# A minibinder along the strand and helices of an RloB-like protein

The surface this binder covered, on an RloB-like protein from Streptosporangium canum, was an exposed β-strand with helices on either side. The 72-residue minibinder paired its third strand with the target's strand, while its first helix and second strand lay against the surrounding surface. All structures and binding outcomes here were computed from models, not measured.

Target sequence: MRQVQEITESSKGDHLSVVREAVSRVSNEYDAVWCVLDTELDETLTAAMLREARRGPVEIGLSTPCFEFWLILHHVDCARPFQSAEDAKRKLREIVPSWSESNTRFADFADGIDAACRRAQKLSPDSGEPLKNPSTGVRQLVARLQSGSEAR

Starting binder: KKKIKIEIFSRAFLALILSLIKALKNNLSKEDYEIEIKEKENSIEVLIKIKGRKILIFFKFKKKKGELIIKK

Predicted starting complex, target first:
């Protein structure tokens, strides 16, 4: 019961457990199953998430370094590389001084979604490079919801 | 079923969901969609029903990467 090696992968396990759960939910009940996740600038984790998502298939909207980059694009162009997810969160706090992870208001972003989509597409036109720093594929989820399921 | 104020877990997630709702409302009437949200231990599950279509979405909100790694 004192085995050391079974504890070492909890952070990667968290991301992958979300993808695995999504894969387990793929069924005729749903027209699509999506995950929205951060790459954290982690190449090994990102490759593992993409590989697991293919088993569903599960659609995946990855943001590099993190989802807060998608939120930044609601307000400004931004193409500078981030050193970490926390670096992106600091940038967002500078742009929206009242923002925090526990205080995210719809009104602060509601008018920026079209601009965010355009900015995201400009940085990564087909979302084929999920580790490009920075980038976000959340635009594709938005497009899926707006147009319905054109993939049929 | 459970109407969740997601104030506690992820405001960024809430902003995403509400932005998606606004985008949908620009193209759909209120009667054309329904949203269900469930809090999970490591994620938030959102089911969006649009004109009879069901899209299930899992969002990861990271409280803190590596916060409880037991090292030995």
């Amino acid at each position: 019961m004192r085995q050391v090696q079974e504890i070492t992968e909890s952070s990667k396990g968290d991301h992958l457990s979300v993808v695995r759960e999504a894969v387990s939910r793929v069924s005729n009940e749903y027209d699509a199953v999506w995950c929205v996740l951060d790459t954290e600038l982690d190449e090994t984790l990102t490759a593992a998430m993409l590989r697991e998502a293919r088993r569903g298939p599960v659609e995946i909207g990855l943001s590099t370094p993190c989802f807060e980059f998608w939120l930044i694009l609601h307000h400004v162009d931004c193409a500078r590389p981030f050193q970490s997810a926390e670096d992106a969160k600091r940038k967002l706090r500078e742009i929206v001084p009242s923002w925090s992870e526990s205080n995210t208001r719809f009104a602060d972003f509601a008018d920026g979604i079209d601009a965010a989509c355009r900015r995201a597409q400009k940085l990564s036109p087909d979302s084929g490079e999920p580790l490009k720093n920075p980038s976000t594929g959340v635009r594709q989820l938005v497009a899926r919801l707006q147009s319905g399921s054109e993939a049929r | 079923k459970k109407k969740i104020k997601i104030e506690i877990f992820s405001r960024a997630f809430l902003a995403l969901i509400l932005s998606l709702i606004k985008a949908l409302k620009n193209n759909l009437s209120k009667e054309d969609y329904e949203i269900e949200i469930k809090e999970k231990e490591n994620s938030i599950e959102v089911l969006i029903k649009i004109k009879g279509r069901k899209i299930l979405i899992f969002f990861k909100f990271k409280k803190k990467k590596g916060e409880l790694i037991i090292k030995k």

Each trial made one or two swaps in the best design so far.

## The paired strand

The first trial combined F58V and F59M in the binder's third strand. Set against the starting design, the variant was predicted to bind more weakly. Binder F58 had reached across target E21, A22, R25 and V33, and valine kept only A22. Methionine at 59 still touched target V36, and the backbone hydrogen bonds from 58 survived, although the binder shifted. Lost side-chain coverage was a likely cause.

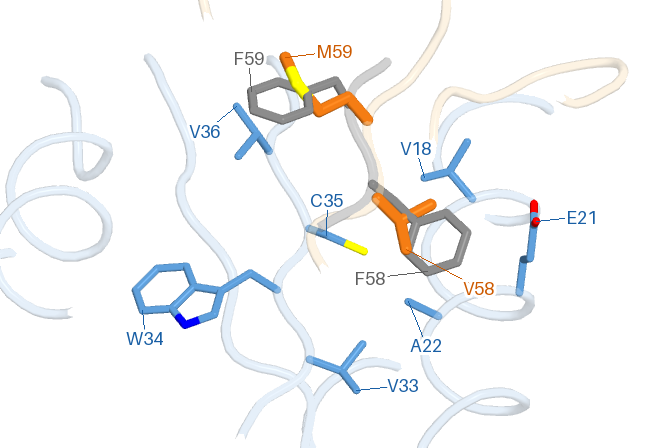
F58V and F59M near target E21, A22, V33 and V36, with old side chains in gray, new ones in orange and target residues in blue. Only one of the repeated predictions is pictured each time, with dashes for its possible hydrogen bonds; the description keeps to bonds found in a majority of the models.

Next came F58M with F59A, and all told, modelled binding was weaker. Methionine at 58 reached target E21 and A22 but missed R25 and V33, while alanine at 59 stayed against target V36. A flexible chain seemed a poor substitute for a broad ring, though either swap could have contributed.

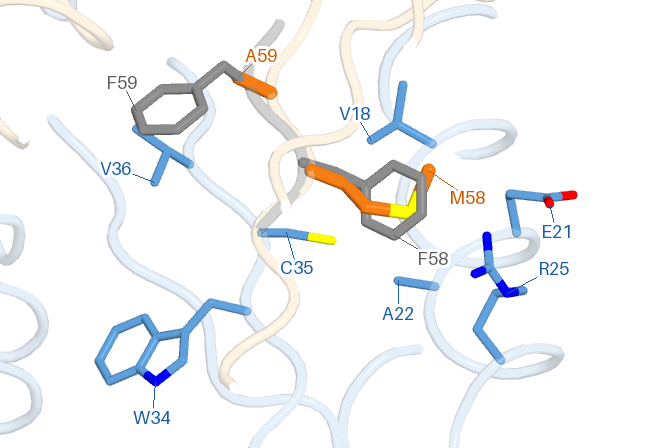
F58M and F59A near target E21, A22, R25 and V36.

Under R53D and K65E, the predicted interaction was essentially unaffected. At the start of the binder's third strand, R53 had rested on target D31 and G148. Aspartate formed a salt bridge with target R144 but also put a negative charge near D31, and the two effects may have cancelled. Binder loop position 65 made no lasting contact either way. The starting design stayed in place.

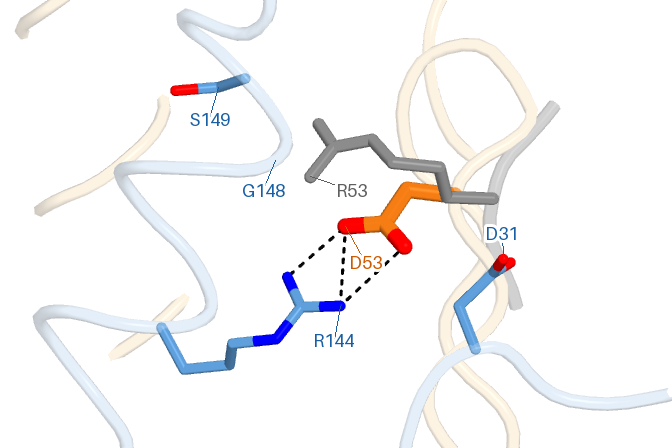
R53D beside target D31, R144 and G148.

## The binder's helix and the loop after it

L28W changed the loop following the binder's first helix. Compared with the starting design, its predicted binding was stronger. Leucine had found no stable partner, whereas tryptophan lay against target G148 and hydrogen-bonded to the backbone of L145. Glycine leaves room for a flat ring, and the indole NH can donate to a backbone carbonyl near a helix end, which plausibly explained the gain. The binder also moved, bringing its N27 onto target Q146 and its L16 and L20 onto target V36 and L141. L28W was carried forward.

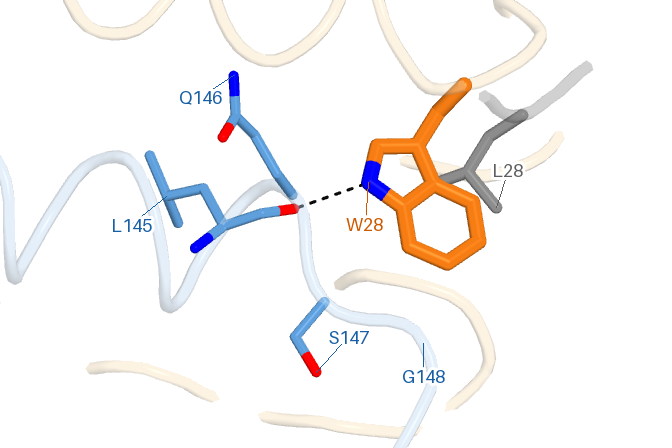
L28W beside target L145, Q146, S147 and G148.

The following trial paired L20A in the binder's helix with L47R in its second strand. Overall, the variant was expected to bind more weakly. Binder L20 had touched target L141 and L145, and alanine reached neither. Arginine at 47 kept leucine's contact with target Y30. The binder shifted, and its W28 lost the hydrogen bond. Removing a hydrophobic support was a reasonable explanation, but L20A was not tested alone.

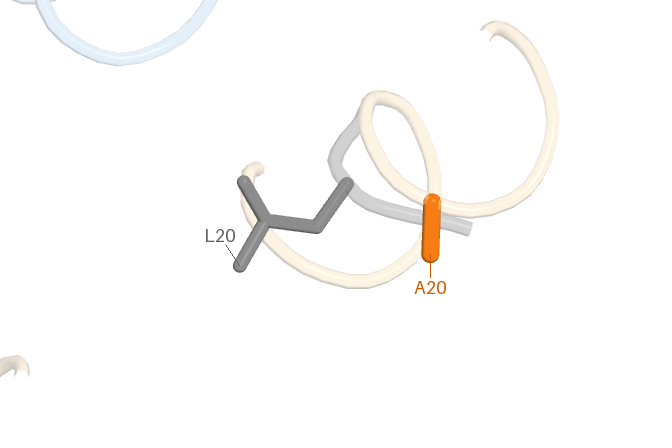
L20A, with the old binder laid onto the new pose and no target residue near enough to be drawn.

With A15L and A23I, both in the binder's helix, the modelled interaction was favored. Alanine at 15 had touched target F67 and L71, while leucine reached L71, T104, F106 and F109. Alanine at 23 had only grazed the target, while isoleucine settled against I113 and V142. The larger side chains appeared to fill hydrophobic space, even though binder L16 and L20 lost contacts. Both swaps joined L28W in the best design so far, and their separate shares remained unknown.

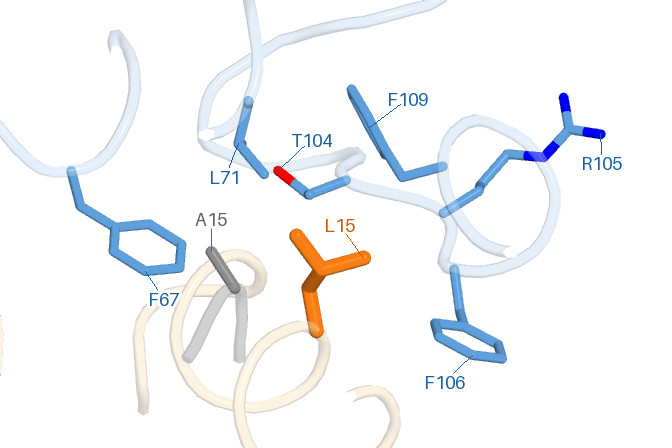
A15L among target F67, L71, T104, F106 and F109.

## The binder's sheet and an adjoining loop

K54E and F59N both altered the binder's third strand. Against the best design so far, predicted binding was far weaker. Glutamate at 54 kept lysine's backbone hydrogen bonds and its contact with target Y30, but brought a negative charge close to target E29. Asparagine at 59 traded phenylalanine's packing on target V36 for a hydrogen bond to that residue's backbone. Charge repulsion and a polar group in a hydrophobic spot could both have hurt.

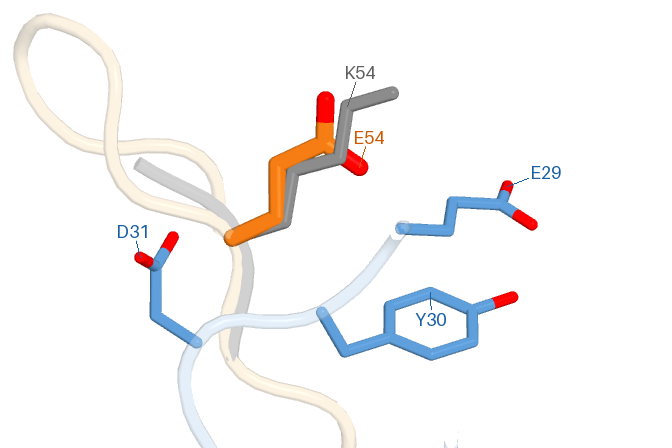
K54E beside target E29, Y30 and D31.

E45K and I48L came next, in the binder's second strand. Taken together, they made computed binding far weaker. Binder E45 had formed a salt bridge with target R25, despite lying near target E21. Lysine removed that bridge and faced R25 with a like charge. Leucine at 48 touched target L145 just as isoleucine had, so the charge reversal was the more obvious suspect.

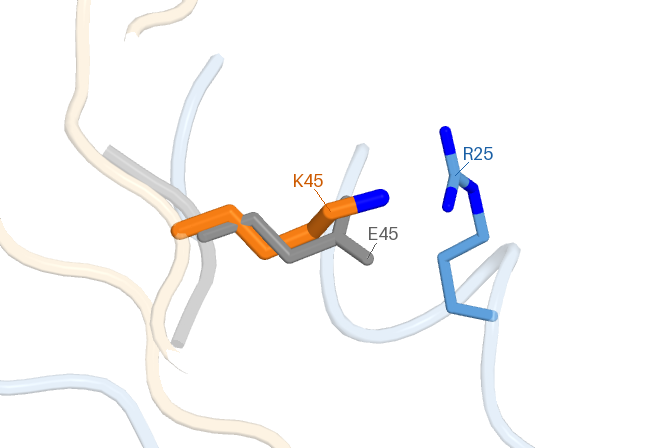
E45K beside target R25.

Under N42K, in the loop before that strand, the predicted interaction hardly changed. Asparagine had already touched target D14, and lysine added a salt bridge to it, while binder K40 stopped packing against target E21. Exposed ion pairs compete with water and often yield little, which may have applied here. The swap was not kept.

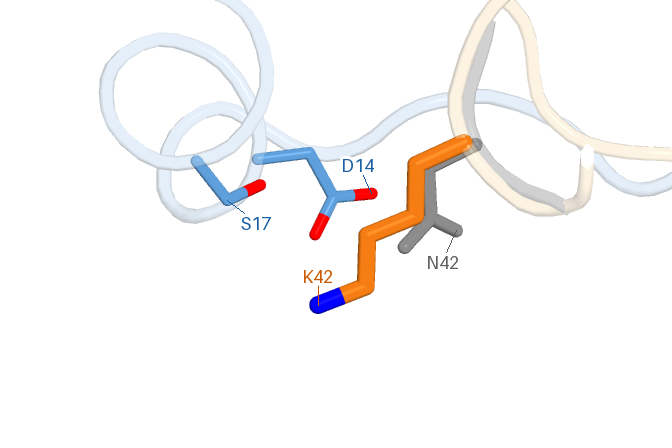
N42K near target D14 and S17.

## The helix-end loop and the second strand

The next trial joined L18F in the binder's helix with W28F in the following loop. Set beside the best design so far, the variant had lower predicted affinity. Position 18 touched target F106 with either side chain. Phenylalanine at 28 still lay on target G148, but lost both the S147 contact and the hydrogen bond to the L145 backbone. Since phenylalanine has no ring NH, this suggested that tryptophan offered more than bulk, although L18F could have played a part.

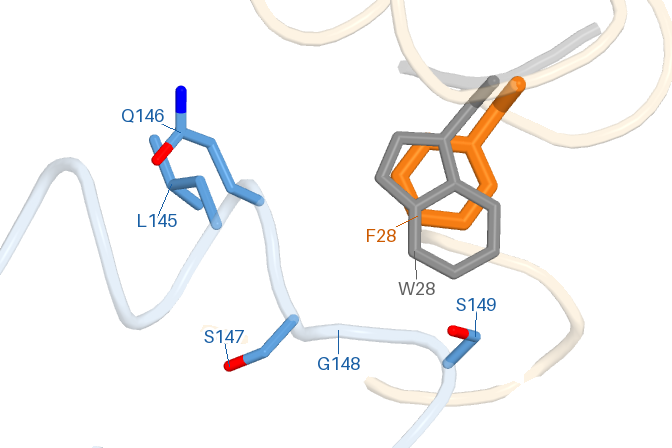
W28F beside target L145, S147 and G148.

E45N was tried alone in the binder's second strand, and on balance it weakened modelled binding. Asparagine scarcely reached target E21 or R25, so the like-charge pairing with E21 and the salt bridge with R25 both disappeared. Together with the lysine variant, this suggested that an acid at 45 was worth having despite its acidic neighbor.

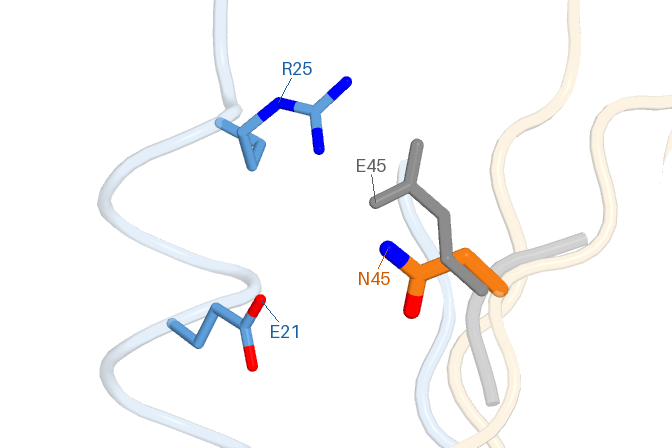
E45N near target E21 and R25.

Under N27L, at the end of the binder's helix, the predicted interaction was strongly disfavored. Leucine touched target Q146 as asparagine had, so the local contact did not explain the drop. Next door, however, binder W28 lost its hydrogen bond to target L145 and its contact with S147, and farther away binder R11 left target S102. Asparagine may have helped shape the helix end that positioned the tryptophan.

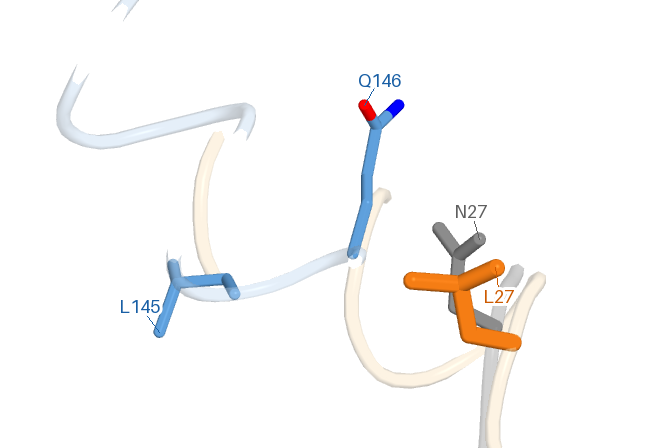
N27L beside target L145 and Q146.

## The first helix and the third strand

L15T in the binder's helix was combined with K60R in its third strand. Compared with the best design so far, predicted binding was about the same. Threonine gave up leucine's contact with target L71, but kept T104, F106 and F109 and hydrogen-bonded to the T104 backbone. Arginine retained lysine's contacts with target D14, H15, V18 and L37, adding a salt bridge to D14 and a hydrogen bond to H15. The polar gains may have offset the lost packing. Neither swap was kept.

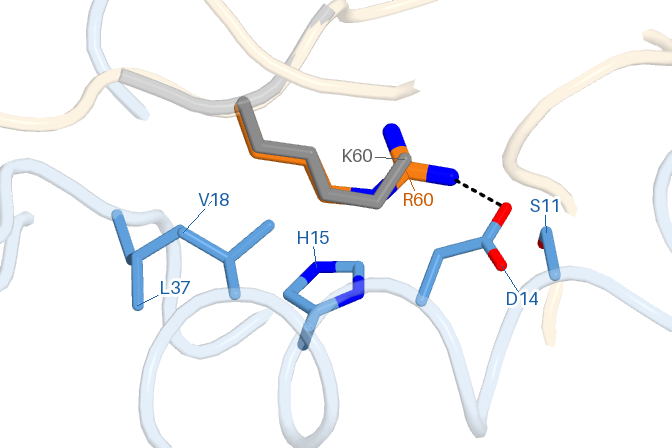
K60R among target D14, H15, V18 and L37.

L18A with K54R followed, and all told, the variant was expected to bind no differently. In the binder's helix, even alanine at 18 touched target F106, suggesting little need for bulk there. Arginine at 54 gained a salt bridge with target E29 and a hydrogen bond to its backbone, but lost lysine's backbone pairing with target A32. This looked like an even trade, and the best design so far stood.

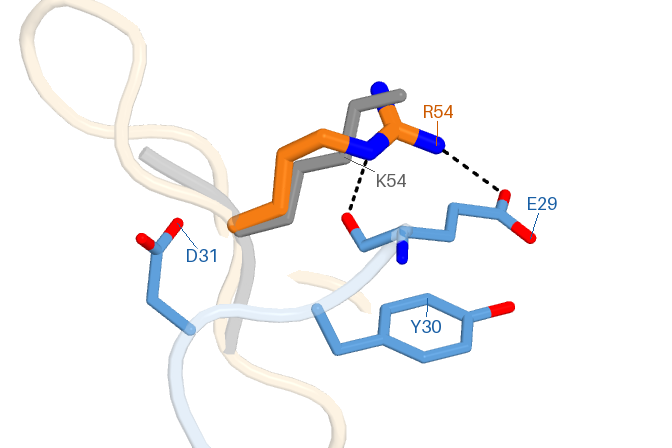
K54R beside target E29, Y30 and D31.

With F58M and K71R, the modelled interaction was disfavored. Methionine in the binder's third strand again held target E21 and A22 while losing R25 and V33, and the binder shifted. Position 71, in the binder's tail, had no persistent contact before or after. With F59 intact this time, the result pointed more directly to the missing ring at 58.

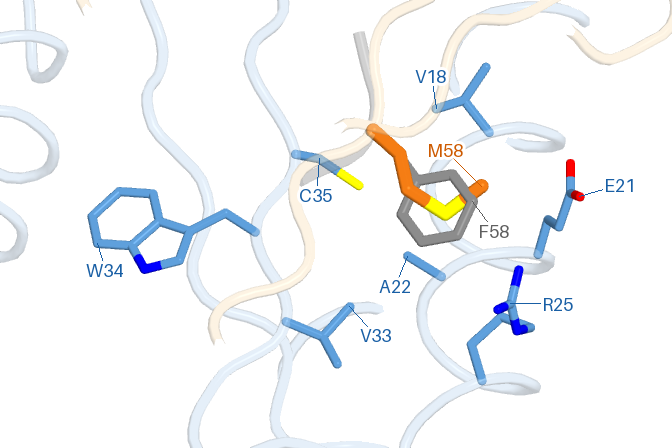
F58M near target E21, A22, R25 and V33.

S19E in the binder's helix came with K60P in its third strand. Set against the best design so far, the variant had stronger predicted binding. Serine had only brushed target F106 and I113. Glutamate lay against both and hydrogen-bonded to target W70 and H74, a natural fit for a carboxylate on a longer stem. Proline kept only target L37 from lysine's contacts, so any benefit from it might have come from stiffening the backbone. Binder F13 also gained target V36 and F67, and binder L16 regained V36, while binder L15 left target L71. Both swaps were kept, and neither could be credited alone.

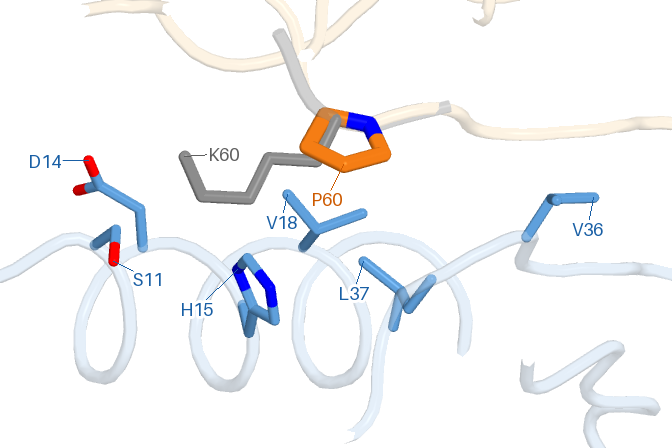
K60P near target D14, H15, V18, V36 and L37.

## The whole interface

The best design overall carried A15L, S19E, A23I, L28W and K60P. Its modelled interface was confident, and it was predicted to bind far better than the starting design.

Final binder: KKKIKIEIFSRAFLLLILELIKILKNNWSKEDYEIEIKEKENSIEVLIKIKGRKILIFFPFKKKKGELIIKK

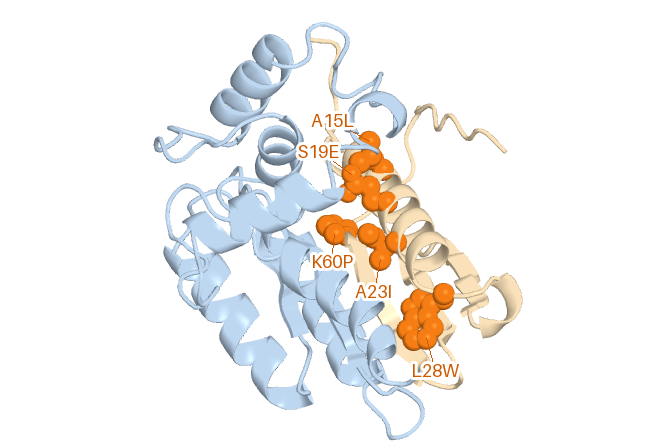
The final complex, with the target in pale blue, the binder in pale orange and the side chains that differ from the start as orange spheres.

## What this target wants

The predictions favored a binder strand paired with the target backbone from D31 to V36, with phenylalanine at binder 58 covering target E21, A22, R25 and V33. Keeping phenylalanine at 59 against target V36 was the safer choice, as was an acid at binder 45 facing target R25.

Along the binder's helix, they favored leucine at 15 by target F106 and F109, leucine at 20 by L141 and L145, and isoleucine at 23 by I113 and V142. Glutamate at 19, reaching target W70 and H74, was favored in combination with proline at 60. Position 15 also tolerated threonine alongside K60R. At the helix end, the models preferred asparagine at 27 and a tryptophan at 28 able to hydrogen-bond to the target's L145 backbone.

The predictions argued against shrinking binder 20 or 58, putting leucine at 27, removing the donor at 28, or facing target R25 or E29 with a like charge, though several of these changes were seen only in pairs. Extra salt bridges from binder 42, 53, 54 and 60 came with no clear predicted gain.